Mutations in a minibinder against ribosomal protein uL11

The target was amniote uL11, a protein of the large ribosomal subunit, and the sequence used may cover only one domain. Its site combined nonpolar and polar side chains on helices with neighboring glycine-containing loops. The binder was a helical miniprotein of 80 residues.

Target sequence: MPPKFDPTEVKVVKHSGSVSFDEIVNIARQMRHRSLARELSGTIKEILGTAQSVGCSIDGRHPHDIIDDINSGAIECPAS

Starting binder: SEKMKEYVRRVLERFQKIRKKYPDDPERIRKELRKAIRETFIDDPEMLTEFFIKVLRAQAEAGGRDFFDAFEKFLKDYLN

Structure prediction before any mutation:
Amino acid sequence: MPPKFDPTEVKVVKHSGSVSFDEIVNIARQMRHRSLARELSGTIKEILGTAQSVGCSIDGRHPHDIIDDINSGAIECPAS
Amino acid sequence: SEKMKEYVRRVLERFQKIRKKYPDDPERIRKELRKAIRETFIDDPEMLTEFFIKVLRAQAEAGGRDFFDAFEKFLKDYLN
Repeated sequence: MPPKFDPTEVKVVKHSGSVSFDEIVNIARQMRHRSLARELSGTIKEILGTAQSVGCSIDGRHPHDIIDDINSGAIECPAS
Repeated sequence: SEKMKEYVRRVLERFQKIRKKYPDDPERIRKELRKAIRETFIDDPEMLTEFFIKVLRAQAEAGGRDFFDAFEKFLKDYLN
């Protein structure tokens, strides 16, 4: 956990504005049987695109960077 | 939380106006909704993260139903 700012500003500064990638995968599995995506990785990338649009980070990273890693094979998505 | 309910109220109000303004343009509604979410939570990334997870779970529960109707119902139920 990074050092806290001035105590008078603690309420304003939040460091937990990031969704875990594991949470994204878990939710994608729940959506798989209700999703039009043909593969789990497609569902995951759809969720990441929405996260990018609304301004969420995933594991402290920009969602587009994670999408690039999935496309390149640097991150291996489960099949199911 | 009371703060999350205030944010949800703001998103619901903007979403209803957006749907009324662009009833035949779903891509525009999606774009305006993502903007509304981003603006509503701009100073509160922790609340954005919590809201995003709740929306994803609601979307998974809706299945292949009309997302706009499902999303509006989710917001209304949250406020009740």

Every structure and binding outcome here was computed rather than measured. Each candidate was made from, and compared with, the best design so far, called the reference. All mutations were in the binder.

Grafting L48F onto the starting design loosened its predicted grip on the target. In binder helix 3, Leu48 had rested against target Val54, Gly55 and Cys56. The candidate could not be placed reliably, so its contacts were unknown, though the ring may have been too bulky there. The starting design remained the reference.

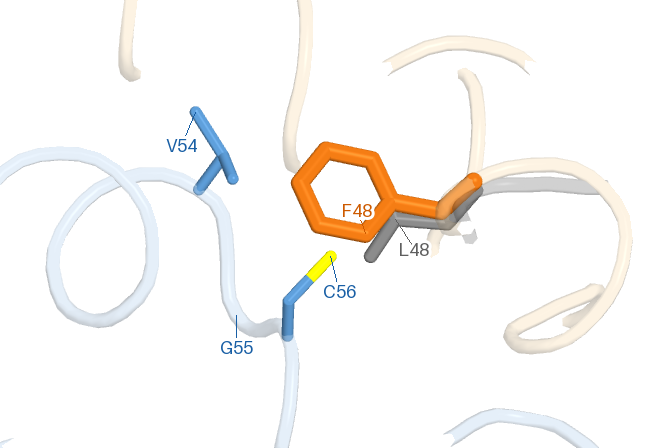
L48F overlaid on the earlier pose near target Val54, Gly55 and Cys56, with the old side chain gray, the new one orange and target residues blue. Throughout, dashed lines are the polar contacts of just the one model drawn; only those that persist from model to model count as bonds in the text.

R38Y was evaluated next, and this candidate was predicted to bind far more strongly than the reference. In binder helix 2, Arg38 had leaned on target Val54, whereas the tyrosine found no lasting partner. The binder shifted instead: its Arg30 formed a hydrogen bond to target Ser53, and its Arg34 bonded to the backbone of target Gln52 and met target Gly55. Binder Leu48 left target residues 54 to 56. The gain seemed to come from this new seating, and R38Y was carried forward.

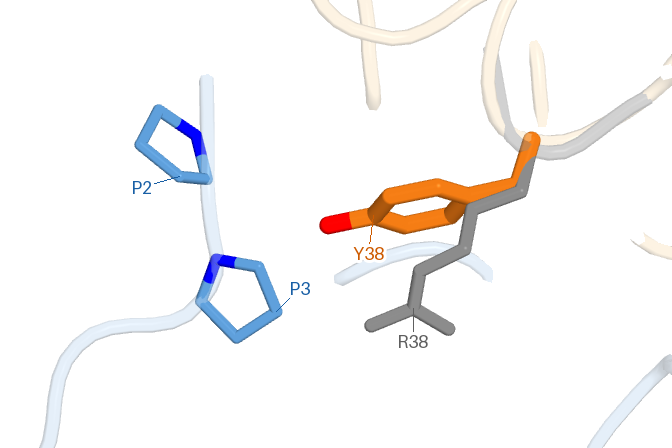
R38Y, with the old binder overlaid on the new pose and target Pro2 and Pro3 drawn.

With L48F, R57Q and F67L in place, the binder was predicted to fall far short of the reference. Binder Leu48 had contacted target Gly17, binder Arg57 had made a salt bridge to target Glu23 and touched Ile27, and Phe67 in binder helix 4 had covered target Ser53 and Val54. No dependable pose emerged. Neutral glutamine cannot form a salt bridge, but any of the mutations could have contributed. None was kept.

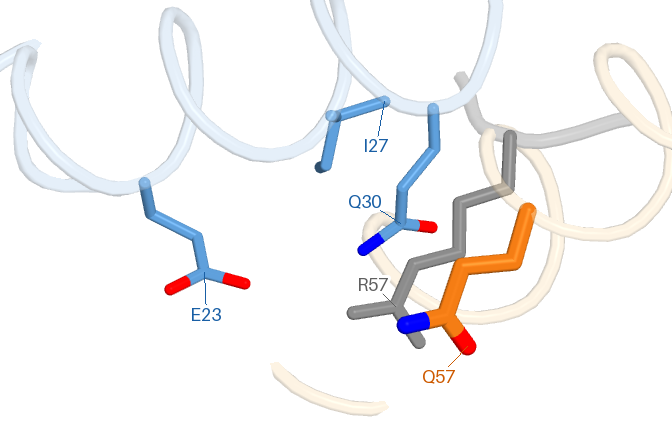
R57Q with target Glu23, Ile27 and Gln30.

Introduced into the reference, R30K, F52Y and R57Y produced a large loss in predicted binding. Binder Phe52 had sat among target Gly17, Val54, Gly55 and Cys56, while the binder's Arg30 and Arg57 had held target Ser53 and Glu23, respectively. The candidate's placement was too uncertain to read. Removing the charge at binder position 57 was again a possible cause, and the set was dropped.

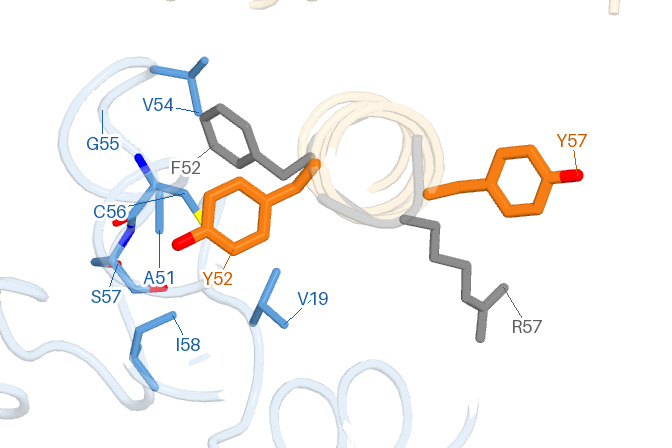
F52Y and R57Y overlaid on the earlier pose, with target Val19, Ala51 and Val54 through Ile58.

Grafting F52Y, I53K and Q59I onto the reference improved its predicted grip. Binder Tyr52 kept the phenylalanine's contacts and added hydrogen bonds to the backbone of target Val54 and Gly55. Tyrosine suits such a loop, offering a ring for packing and a hydroxyl for exposed peptide groups. Binder Lys53 only grazed target Val19 and Glu23, where isoleucine had packed, and binder Ile59 retained the contact with target Thr50. Binder Arg34 lost its bond to target Gln52. The tyrosine's bonds were a plausible source of the gain, although no mutation was isolated. All three entered the reference.

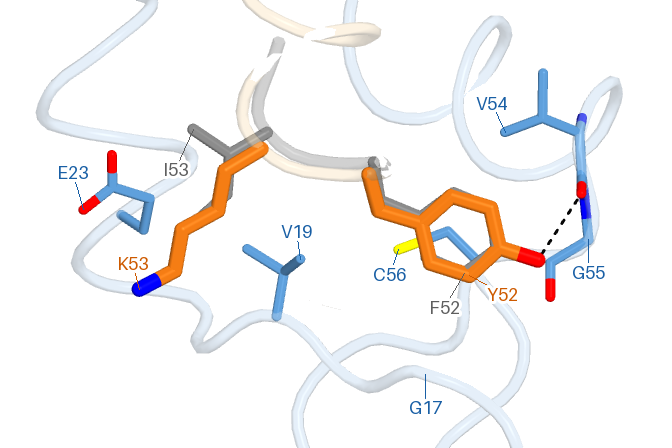
F52Y and I53K with target Gly17, Val19, Glu23 and Val54 through Cys56.

The candidate carrying R10E, R30K and Y38K was predicted to bind about as strongly as the reference. Binder position 10, in helix 1, stayed out of contact. Binder Lys30 touched target Ser53 without arginine's hydrogen bond, while binder Lys38 bonded to the backbone of target Ser16 and Gly55. These changes may have cancelled or each mattered little. The reference stood.

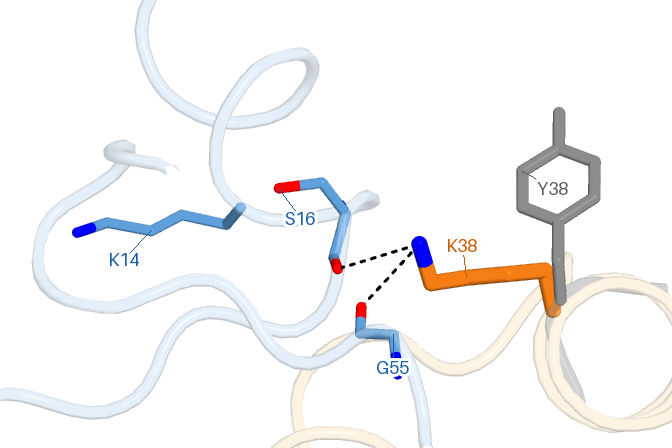
Y38K with target Lys14, Ser16 and Gly55.

With Y38A in place, the modelled binder appeared to match the reference. Binder Tyr38 had only brushed target Lys14, and alanine made no persistent contact. The ring that had earlier brought a large gain thus seemed dispensable, perhaps because binder Tyr52 now secured the pose. Tyr38 was retained.

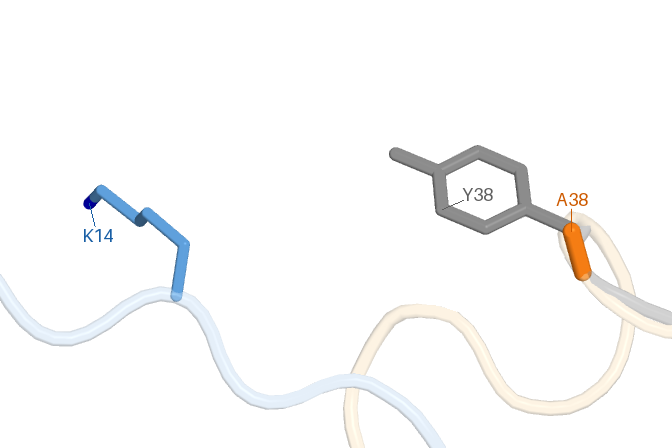
Y38A with target Lys14.

Introduced together, L48V, A60G and E61D produced no net change in predicted binding. Binder Val48 kept target Ser16 but lost Gly17. Binder Ala60 had nestled against target Met31 and Ile47; in a shifted pose, the glycine's backbone bonded to target Thr50 instead. Binder Asp61 stayed on target Met31 and added a salt bridge to target Arg34. New polar contacts may have offset the lost packing. The set was not adopted.

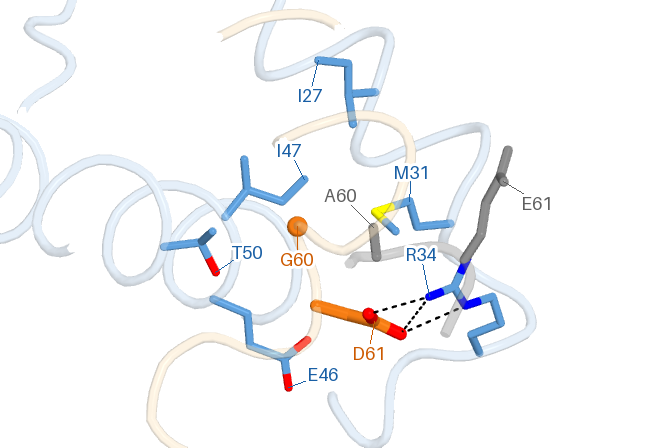
A60G and E61D with target Met31, Arg34, Ile47 and Thr50.

Grafting I37Q, Y38W and L56F onto the reference greatly loosened its predicted grip. Binder Leu56 had fitted among target Val19, Ile47, Thr50 and Ala51, and phenylalanine also reached target Ile24, Ile27 and Cys56. Binder Gln37 kept isoleucine's contact with target Val54 and bonded to its backbone, while binder Trp38 skimmed target Gly55. However, binder Tyr52 lost its bond to target Val54, and binder Arg34 came off target Ser53 and Val54. Extra bulk in the pocket or polarity at binder position 37 may have disturbed these contacts. The candidate was dropped.

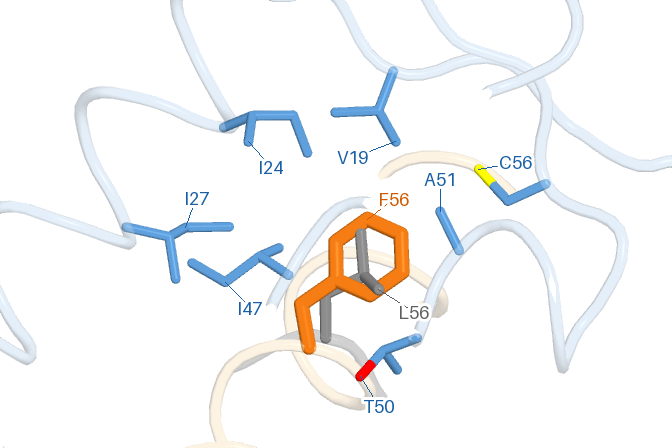
L56F with target Val19, Ile24, Ile27, Ile47, Thr50, Ala51 and Cys56.

Y38R, Y52F and I59M were evaluated together, and predicted binding was far weaker than the reference's. Without the hydroxyl, binder Phe52 lost the backbone bonds and moved toward target Thr50 and Ala51. Binder Arg38 returned to target Val54 and bonded to the Ser53 backbone, while binder Met59 left target Thr50. The shifted interface resembled the starting one, suggesting that the better seating needed a tyrosine at binder position 38 or 52, though I59M could also have contributed. Nothing was carried forward.

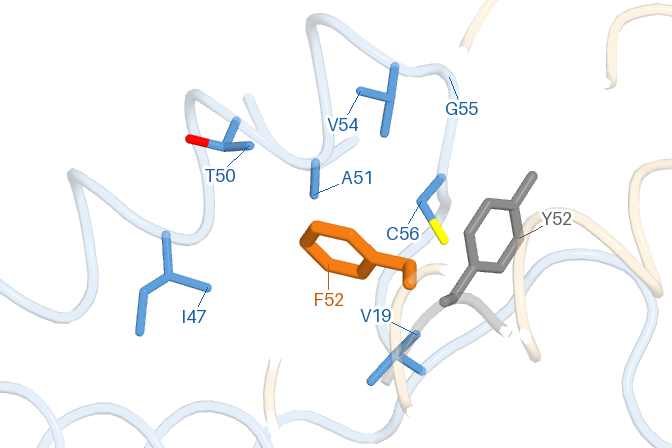
Y52F with target Thr50, Ala51 and Val54 through Cys56.

With R34M, E61K and F67V in place, the binder was predicted to underperform the reference by a wide margin. Binder Arg34 had stretched along target Ser53, Val54 and Gly55, but methionine reached only the glycine. Binder Val67 kept target Ser53 and lost Val54, as did unmutated binder Ile37 its contact with that valine. Binder Lys61 still met target Met31, although its charge may have been unwelcome near target Arg34. Uncovering target Val54 seemed a likely cost, and the reference was kept.

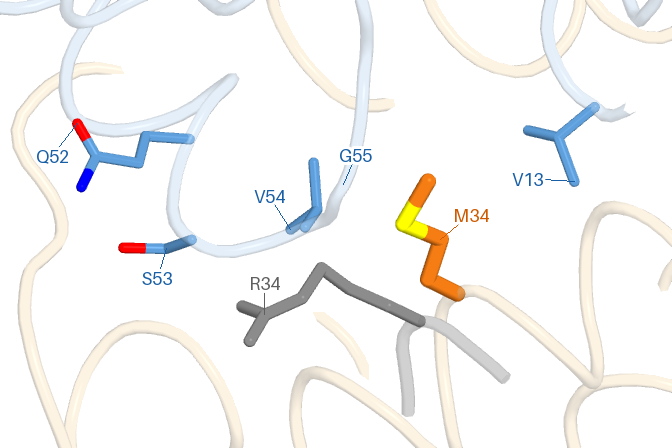
R34M with target Val13 and Gln52 through Gly55.

Introduced alone, I59V produced essentially no change in predicted binding. The smaller branched side chain still lay against target Thr50, so isoleucine's extra carbon apparently added little. Ile59 stayed in the reference.

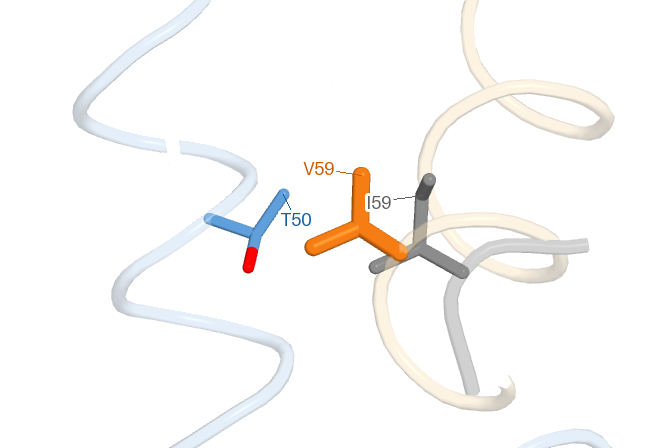
I59V with target Thr50.

Grafting Y38R onto the reference left its predicted grip about the same. The faint contact with target Lys14 disappeared, and arginine settled on no partner. This reversal was therefore tolerated by itself, which pointed to Y52F or I59M, alone or combined with it, in the earlier loss. The reference was unchanged.

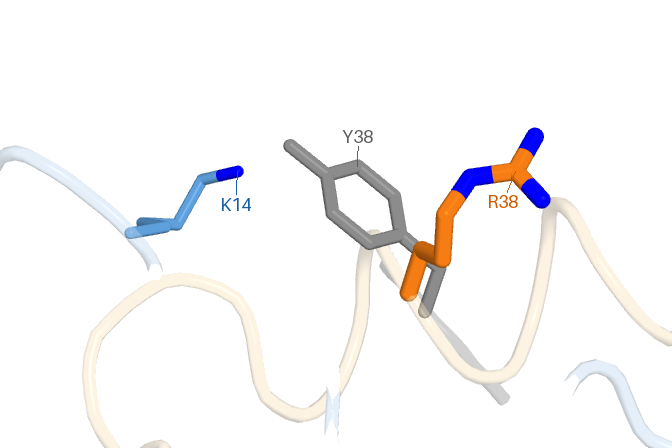
Y38R with target Lys14.

The candidate with L48H, L56E and R57G was predicted to bind far more weakly than the reference. Binder Leu48 had lined target Ser16 and Gly17, binder Leu56 had occupied the largely nonpolar pocket, and binder Arg57 had engaged target Glu23 and Gln30. No trustworthy complex was obtained. Burying a carboxylate, removing a salt bridge and putting flexible glycine into a helix were all plausible penalties. The mutations were discarded.

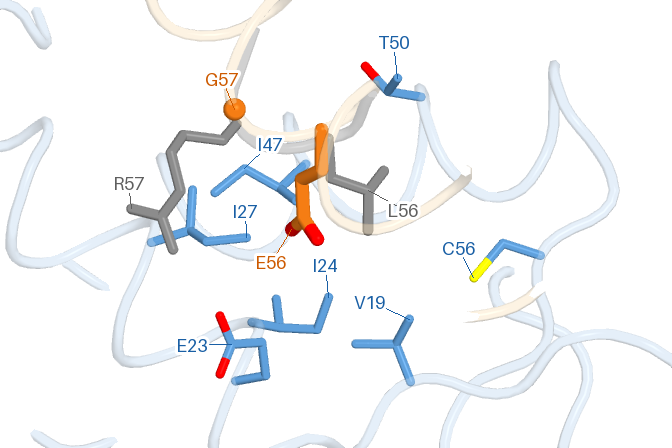
L56E and R57G overlaid on the earlier pose, with target Val19, Glu23, Ile27, Ile47 and Thr50.

With L33Y, Y52D and E61L in place, computed binding fell far below the reference's. Binder Leu33 had scarcely reached target Ser53, binder Tyr52 had bonded to the target backbone, and binder Glu61 had adjoined target Met31. The new binding mode was unresolved. Aspartate, short and charged, probably could replace neither tyrosine's packing nor its reach, but its effect was not separated from the others. The reference stood.

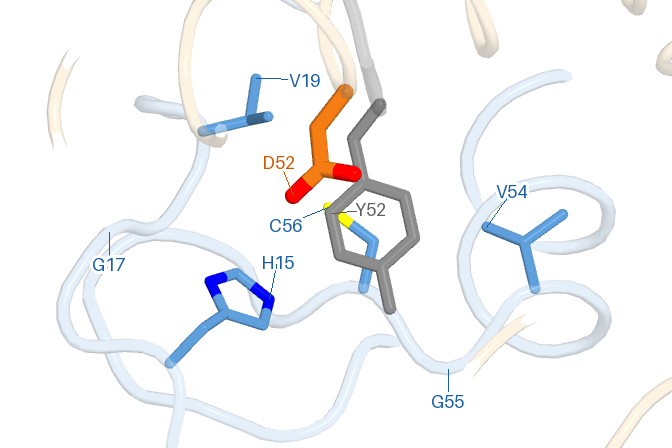
Y52D with target His15, Gly17, Val19 and Val54 through Cys56.

Introduced into the reference, Y52Q, L56V and G63E produced a large predicted loss in binding. Binder Gln52 preserved the bonds to target Val54 and Gly55 but packed less broadly, and binder Val56 reached only target Ala51. Glu63, in a binder loop, gained a salt bridge to target Arg34, while binder Arg57 lost its bridge to target Glu23. Hydrogen bonds alone apparently could not stand in for a well-filled interface. The set was rejected.

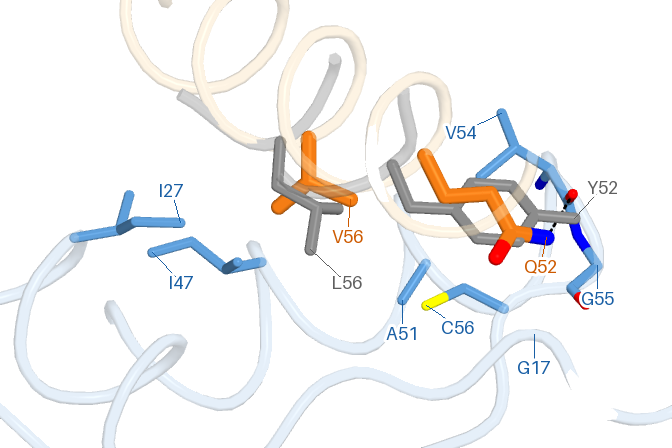
Y52Q and L56V with target Gly17, Ile47, Ala51 and Val54 through Cys56.

The best design overall carried R38Y, F52Y, I53K and Q59I. It had a confidently modelled interface and was predicted to bind far better than the start.

Final binder: SEKMKEYVRRVLERFQKIRKKYPDDPERIRKELRKAIYETFIDDPEMLTEFYKKVLRAIAEAGGRDFFDAFEKFLKDYLN

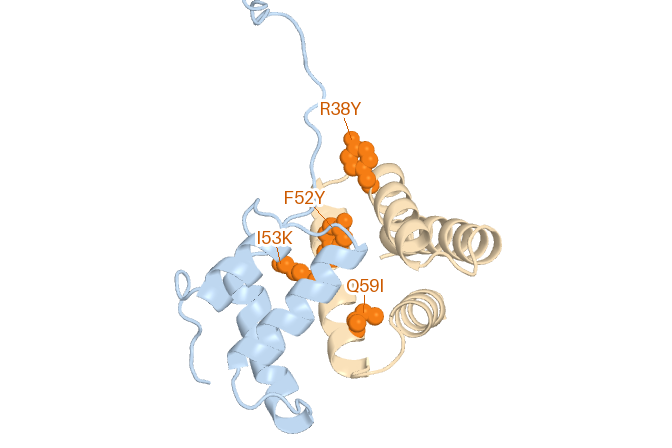
The final complex, with the target pale blue, the binder pale orange and side chains that differ from the start as orange spheres.

Taken together, the predictions favored an interface carried by binder helix 3. They favored tyrosine at position 52, packing against and bonding to target Val54 and Gly55; leucine at 56, fitted among target Val19, Ile47, Thr50 and Ala51; and arginine at 57, paired with target Glu23. Around target Val54 they favored the long or hydrophobic side chains of binder Arg34, Ile37 and Phe67. These preferences were inferred from combined mutations. In the final background, binder position 38 tolerated small or charged residues, and position 59 accepted valine. The changes to avoid, judging mostly from combinations, were phenylalanine at binder position 48, loss of the ring or hydroxyl at 52, a larger, smaller or charged residue at 56, loss of the positive charge at 57, and anything that uncovered target Val54.